Designing a minibinder against a Brevibacillus DUF2007 protein

The target is a DUF2007 domain-containing protein from Brevibacillus. Its binding site consists of a beta strand, the helix lying beside it, and a few residues from nearby loops and another helix.

Target sequence: MAAIIALFRDEQEAQQVIRQLVLESAIQSITFLHGHDHHAMPGHPDSSISDALHRQGFAAEQCASCMQALGDGRAAVLLECDDAADMLVALHSYGVRNYHMA

The starting binder, 91 residues long: SYDTIILKLQAQGFKAEIKKNEDGTIIITIEKEINKKKLSFQILFSGPDFEPHDEEVLEELLKRVEKAGDIMGLSEEEKELVKKLVRNFFN

Modelled complex:
């Protein structure tokens, strides 16, 4: 089982890519990450999601990158799959270049 | 009733739950069979501390369920079940 945080420019891009991944790839789990009403101040920590990602095996820098993207109004999705290589090929084919692997 | 709706959708291969984790996050888990494969969809939500009956948190979660449901291809019945689960969790 591999875990990947995919970062998208916005929710529209995330929706378009995830709809394709569900149809084309063997994903086991898709987790949409959301913070409630967070301000636009860069770097302000949201410890609850960051702690959950850390427990999934992501490094502190990866968790911070994800929290910053959410604070910037971007979309973040946690993907769990049996084959990371297939998932990465799919993400790259849709132009997704911002991601972290646990 | 709520139980009757859940049993109906479970017979169709649909499961949903909501819980609050010890870290303060709320997780909504939806499991559905798509193309003979069980797929897990989750909404992990973290917000400010909330009180029971927090309408702002409730409304935000309901919006997230609608959006996630559209991505997942959930029927309106399936989306309504998840929304009822969320409402019951808050009261």
């Amino acid at each position: 089982m591999a875990a990947i945080i995919a970062l998208f420019r916005d929710e529209q891009e995330a929706q378009q890519v995830i709809r394709q991944l569900v149809l084309e790839s063997a994903i086991q789990s898709i987790t949409f990450l959301h913070g409630h009403d967070h301000h636009a101040m860069p770097g302000h920590p949201d410890s609850s999601i960051s702690d959950a990602l850390h427990r999934q095996g992501f490094a502190a820098e990866q968790c911070a990158s994800c929290m910053q993207a959410l604070g910037d109004g971007r979309a973040a999705v946690l993907l769990e799959c049996d084959d990371a290589a297939d998932m990465l090929v799919a993400l790259h084919s849709y132009g997704v270049r911002n991601y972290h692997m646990a | 009733s709520y139980d009757t709706i859940i049993l109906k959708l479970q017979a169709q291969g649909f499961k949903a739950e909501i819980k609050k984790n010890e870290d303060g996050t709320i997780i909504i888990t939806i499991e559905k069979e798509i193309n003979k494969k069980k797929l897990s969809f989750q909404i992990l939500f973290s917000g400010p501390d909330f009180e029971p009956h927090d309408e702002e948190v409730l409304e935000e979660l309901l919006k997230r369920v609608e959006k996630a449901g559209d991505i997942m291809g959930l029927s309106e019945e399936e989306k309504e079940l998840v929304k009822k689960l969320v409402r019951n969790f808050f009261n």

The binder's third strand pairs with the target's strand, with binder S40, Q42, L44 and S46 making backbone hydrogen bonds along target Q28 to H36. The binder's second helix also reaches the site, placing R64 at target E11 and H34, and I71 against target Q15, I18, R19 and F32. All structures and effects on binding here are computed, not measured. Each design is made from the best one so far, called the template, and compared with it.

1. The first design combines L39I and S46M, both on the pairing strand. L39 rests against target V22, I27 and Q28, while S46 makes backbone hydrogen bonds to target H34 and H36 and touches I49. The pair is predicted to impair binding and is dropped. Isoleucine keeps only the contact with target V22, and methionine lies against target D46 and S48 without the backbone bonds. A longer side chain may pull this end of the strand away from its partner, though either change could be responsible.

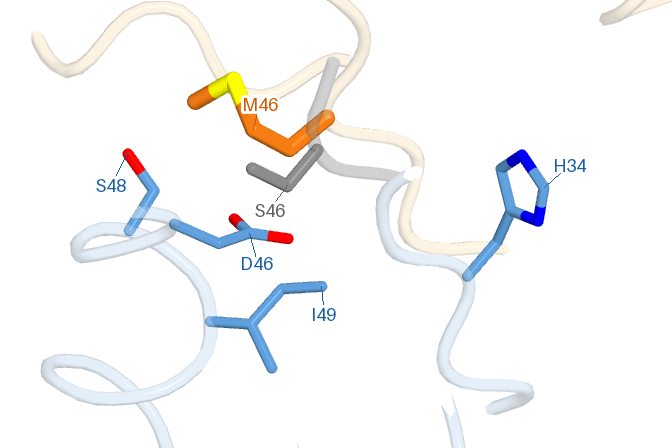
S46M, with the old side chain in gray, the new one in orange, and target H34, D46, S48 and I49 in blue. The close-ups each come from a single predicted structure, whose polar contacts are dashed; only those that persist from model to model count as bonds in the text.

2. Next come I43Y and S46W. On the same strand, I43 only grazes target F32 and H34, and S46 pairs with target H34 and H36. This design scores below the template, which stays. Tyrosine settles against target F32, but tryptophan meets target H44 and D46 and gives up the backbone pairing. As with methionine, new side-chain contacts seem to be a poor exchange for those hydrogen bonds.

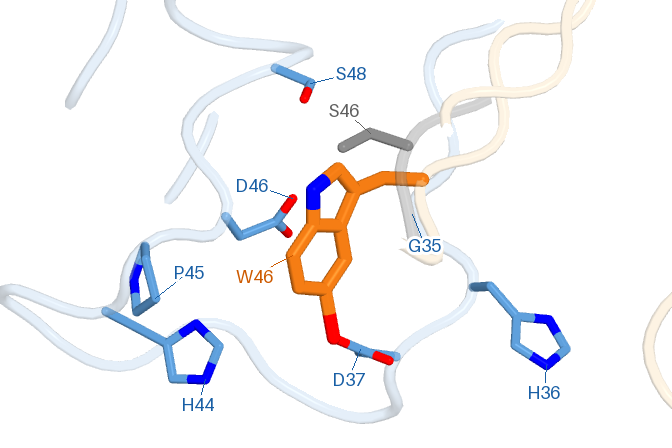
S46W near target H36, H44, D46 and S48.

3. This design carries Q42R, P48D and L61F. Q42 pairs with target I30 and F32 and hydrogen-bonds to T31, loop residue P48 leans on target H36, and L61 in the second helix has no lasting target contact. Together they are predicted to boost binding, and all three enter the template. Arginine keeps the backbone pairing and trades the hydrogen bond to target T31 for a salt bridge with target E80. That charge pair is a plausible source of the gain, since F61 stays off the target and D48 sits near the like-charged target D46, but the effects cannot be separated.

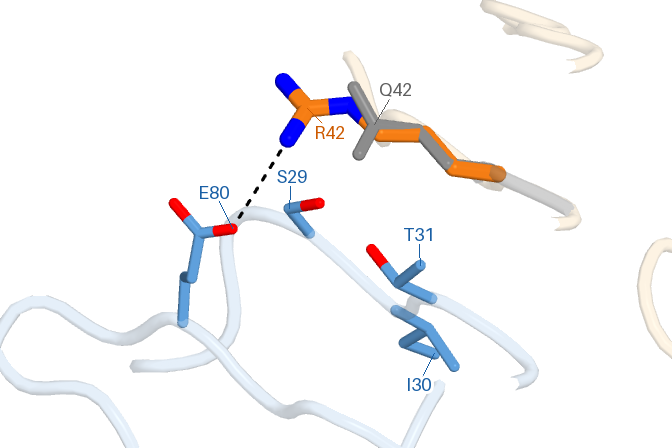
Q42R beside target S29, I30, T31 and E80.

4. R64H alters the helix residue that forms a salt bridge with target E11 and both touches and hydrogen-bonds to target H34. Predicted binding is about the same, so the template keeps arginine. Histidine loses the salt bridge but preserves both interactions with target H34, which suggests that this charge pair contributes little.

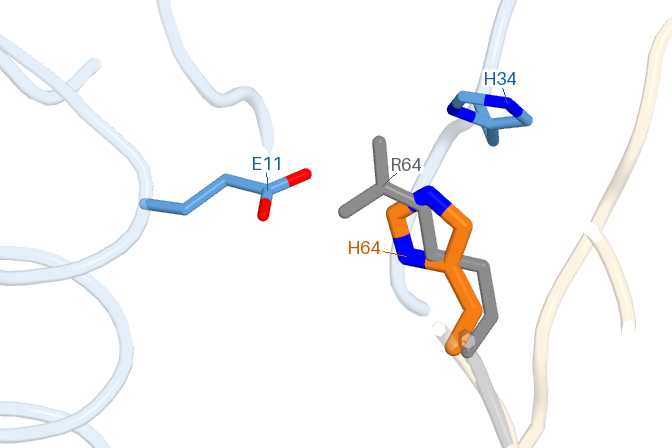
R64H with target E11 and H34.

5. F41L replaces a ring on the pairing strand that contacts target V22, I30 and F32. The result is a predicted gain, and this design becomes the template. Leucine itself touches only target F32, but binder L39 now reaches target I30 and binder R42 hydrogen-bonds to target S29, while a few other contacts lapse. The smaller side chain probably lets the neighboring residues sit more comfortably against the target.

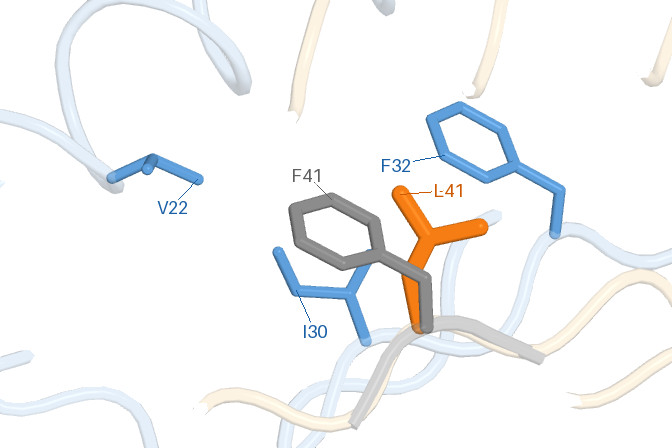
F41L among target V22, I30 and F32.

6. R64H is tried on the new template, where arginine still engages target E11 and H34. The design scores level with the template and is not kept. This time histidine merely rests on target H34, with neither the salt bridge nor the hydrogen bond. Packing against that ring may be enough at this position.

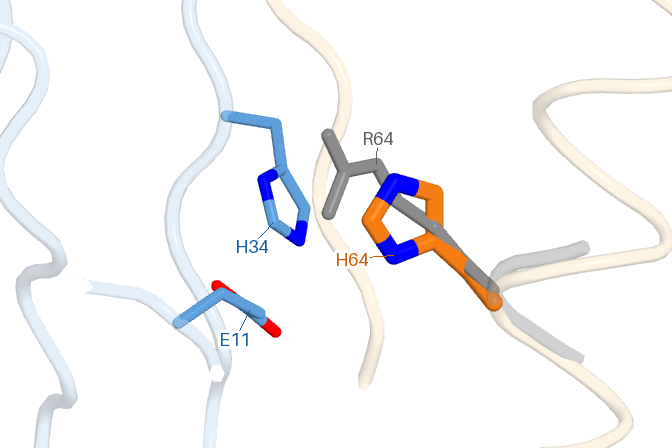
R64H next to target E11 and H34.

7. K38L, L41F and L44F all fall on the pairing strand. K38 brushes target I27 and Q28, L41 sits on target F32, and L44 pairs with target F32 and H34 while touching I49. The combination is predicted to diminish binding sharply and is discarded. L38 hardly meets the target, F41 contacts target I30 and F32, and F44 keeps its backbone bonds while adding target L33 and A52. Undoing the favorable F41L probably costs something, and binder D23 loses a hydrogen bond to target S48, but the contacts do not explain so large a loss.

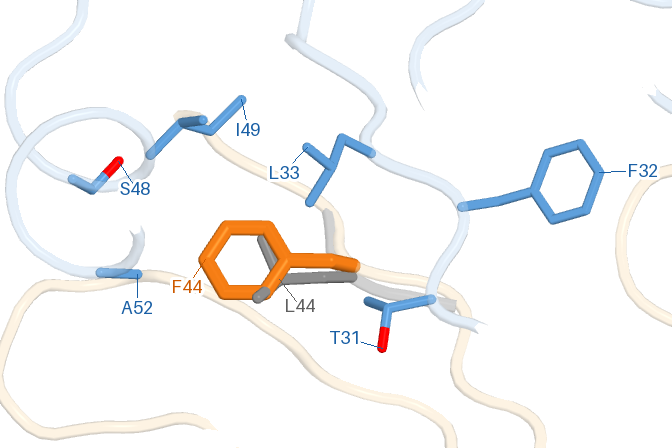
L44F with target F32, L33, I49 and A52.

8. Here the changes are S40R, F45L and S46L. S40 pairs with target Q28 and I30, F45 lies against target H34, and S46 pairs with target H34 and H36. The design scores far below the template, so none is carried forward. R40 keeps its pairing, but L45 scarcely reaches target H34, and L46 retains contact with target I49 while losing its backbone bonds. Again a larger residue at position 46 coincides with a frayed strand end, and removing the neighboring ring may add to the damage.

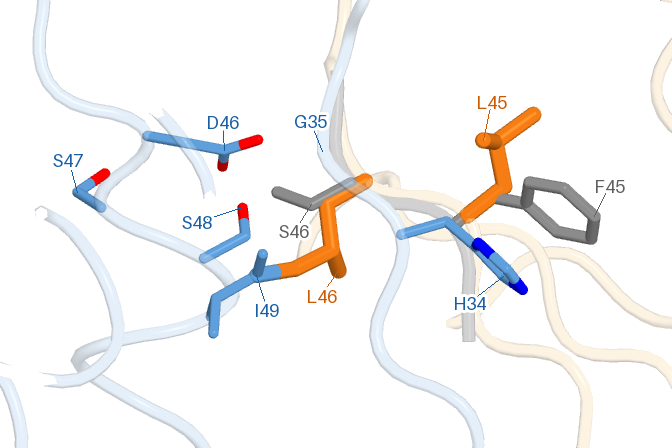
S46L and F45L near target H34, G35, S48 and I49.

9. L41V comes with R42Y. L41 touches target F32, while R42 adds to its backbone pairing a hydrogen bond to target S29, contact with T31 and the salt bridge to E80. There is no clear predicted gain or loss, and the template stands. Valine contacts target I30 and F32, and tyrosine lies over target S29 and T31 with the pairing intact. The salt bridge therefore looks replaceable, perhaps by this extra packing, although the two changes could be offsetting each other.

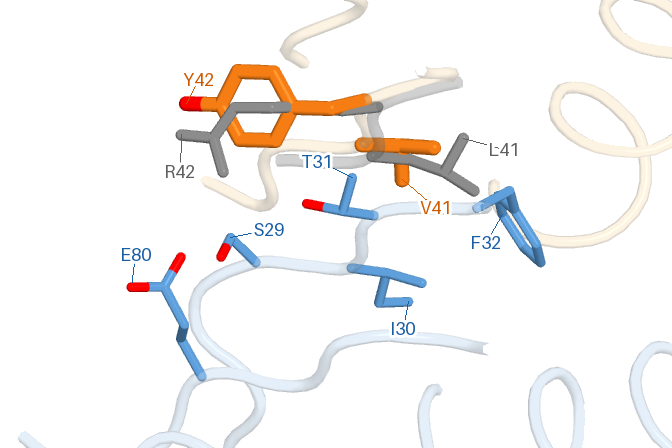
R42Y and L41V with target S29, I30, T31, F32 and E80.

10. R64Y puts tyrosine in place of the arginine that spans target E11 and H34. It is predicted to impair binding, and arginine stays. Tyrosine touches both target residues and hydrogen-bonds to H34, but makes no salt bridge. Histidine also lacks that bridge at no apparent cost, so the larger rigid ring may be the problem, though the contacts do not show why.

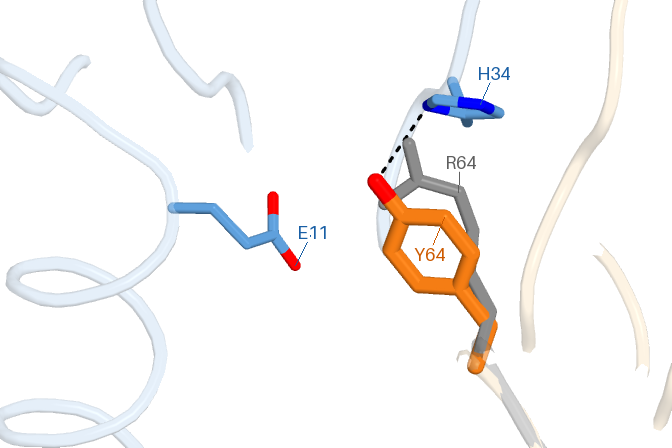
R64Y beside target E11 and H34.

11. S40T on the strand is paired with K67G in the second helix. S40 bonds to the backbone of target Q28 and I30 and touches S29, and K67 rests on target Q15. This design is predicted to improve binding, and both changes join the template. Threonine keeps the backbone bonds without the contact to target S29, and glycine is almost clear of target Q15. No new contact accounts for the gain. Threonine's preference for beta strands might steady the pairing, or removing the lysine might help.

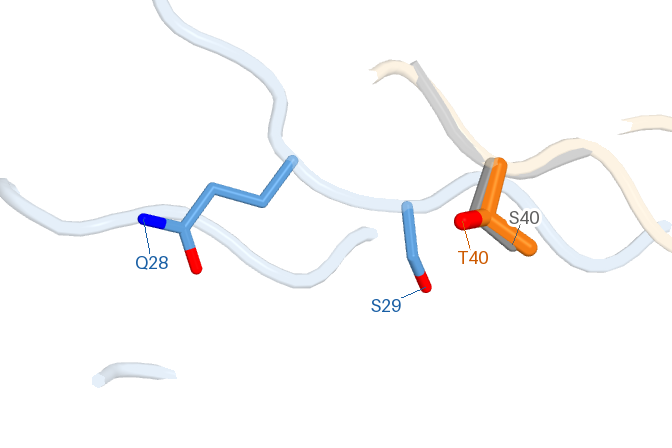
S40T alongside target Q28 and S29.

12. The next changes are T25S and L39I. T25, on the second strand, only skims target S48, whereas L39 nestles against target V22, I27 and I30. Predicted binding hardly moves, leaving the template as it is. Serine remains marginal, and isoleucine touches its target neighbors only lightly, while binder I34 picks up contact with target V22 and may compensate. This tolerance hints that S46M was the more costly change in design 1.

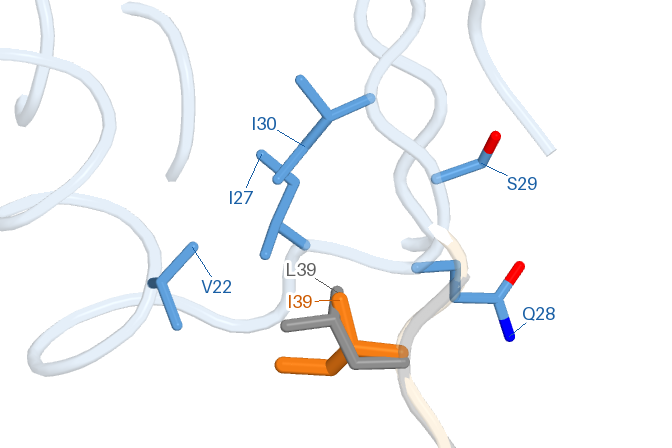
L39I among target V22, I27, Q28 and I30.

13. K37R, F45H and R64H are made together. K37 grazes target A26, F45 lies on target H34, and R64 engages target E11 and H34. The design scores about even with the template and is set aside. R37 forms a salt bridge with target D82 as the one to target E11 disappears, and both new histidines rest on target H34. Another flat ring thus seems acceptable at position 45, unless the new salt bridge hides a cost.

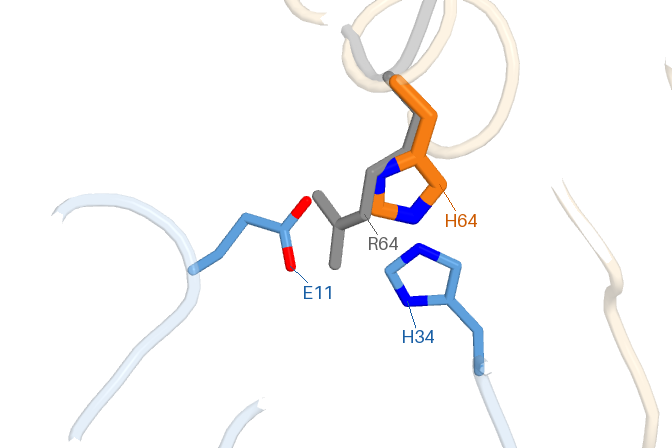
R64H shown with target E11 and H34.

14. This design has L41Y, F50Q and G67H. In the template, L41 contacts target I30 and F32, loop residue F50 leans on target H36, and G67 scarcely meets target Q15. The outcome is a predicted loss, so the template is retained. Tyrosine has the same partners as leucine and H67 hydrogen-bonds to target Q15, but Q50 largely lets go of target H36. Binder S46 also loses its backbone bond to that histidine, and binder D48 comes close to the like-charged target D46. A loosened strand end and renewed bulk at position 41 are both plausible causes.

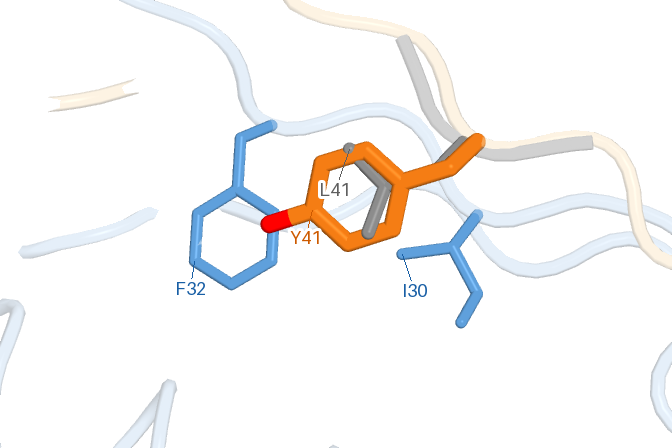
L41Y against target I30 and F32.

15. E22K and E31K reverse two charges, in a binder loop and the second strand, where neither glutamate has a lasting target contact. The predicted effect is neutral, and the changes are not adopted. The lysines also stay off the target, which probably explains why their charge matters so little.

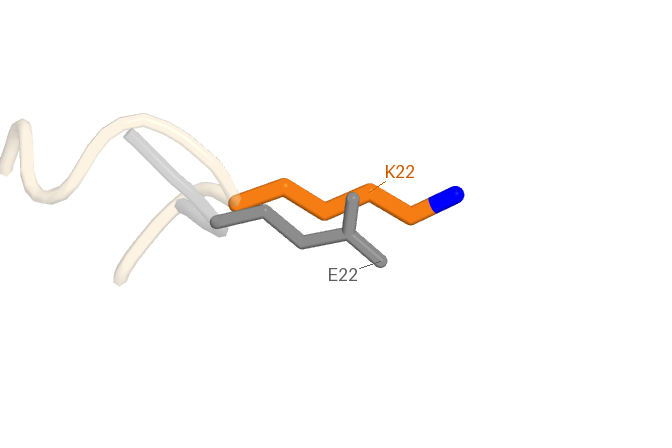
E22K, with no target residue near enough to draw.

16. N91Q lengthens the side chain of the binder's C-terminal residue, which does not engage the target. The design scores on a par with the template and does not replace it. Glutamine finds no target partner either, consistent with a position outside the interface.

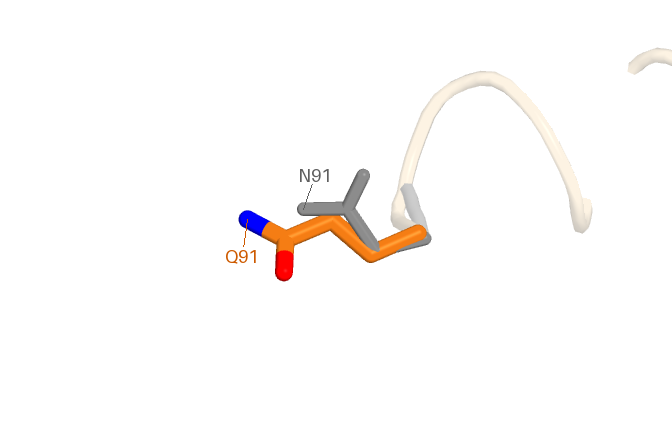
N91Q, with no target residue close enough to show.

The best design overall is design 11, which carries S40T, F41L, Q42R, P48D, L61F and K67G. It scores far above the starting binder, and its interface is predicted with confidence.

Its sequence: SYDTIILKLQAQGFKAEIKKNEDGTIIITIEKEINKKKLTLRILFSGDDFEPHDEEVLEEFLKRVEGAGDIMGLSEEEKELVKKLVRNFFN

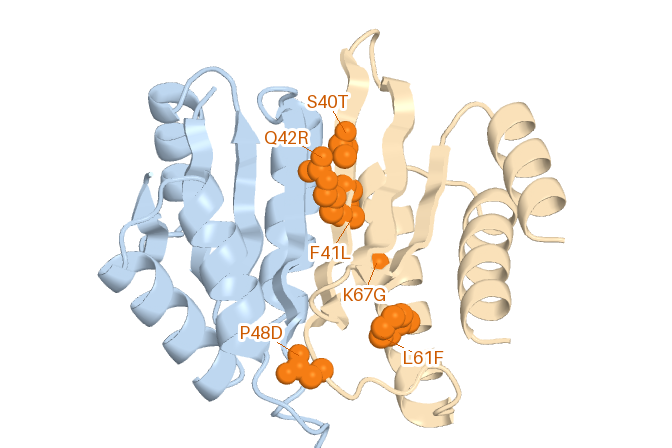
The final complex, with the target in pale blue, the binder in pale orange, and side chains that differ from the start as orange spheres.

For this target, the predictions favor an unbroken strand pairing, with binder positions 40, 42, 44 and 46 bonded to the backbone of target Q28 through H36. Serine is the preferred residue at 46, since every design with methionine, tryptophan or leucine there loses those bonds and scores lower, though each has other changes too. Position 41 favors an aliphatic side chain against target I30 and F32. Leucine is the only gain traced to a single change, valine appears tolerable, and phenylalanine and tyrosine are best avoided. Threonine suits position 40, arginine or possibly tyrosine suits 42, and leucine is the safer choice at 44.

Around that strand, the predictions favor an aliphatic residue at binder position 39 against target V22, a ring at 45 against target H34, and arginine or histidine, but not tyrosine, at 64. Binder F50 on target H36 looks worth keeping, as does binder I71 against the target helix, although the latter is never varied. Extra bulk that merely adds contacts brings no predicted reward, especially where it costs backbone pairing.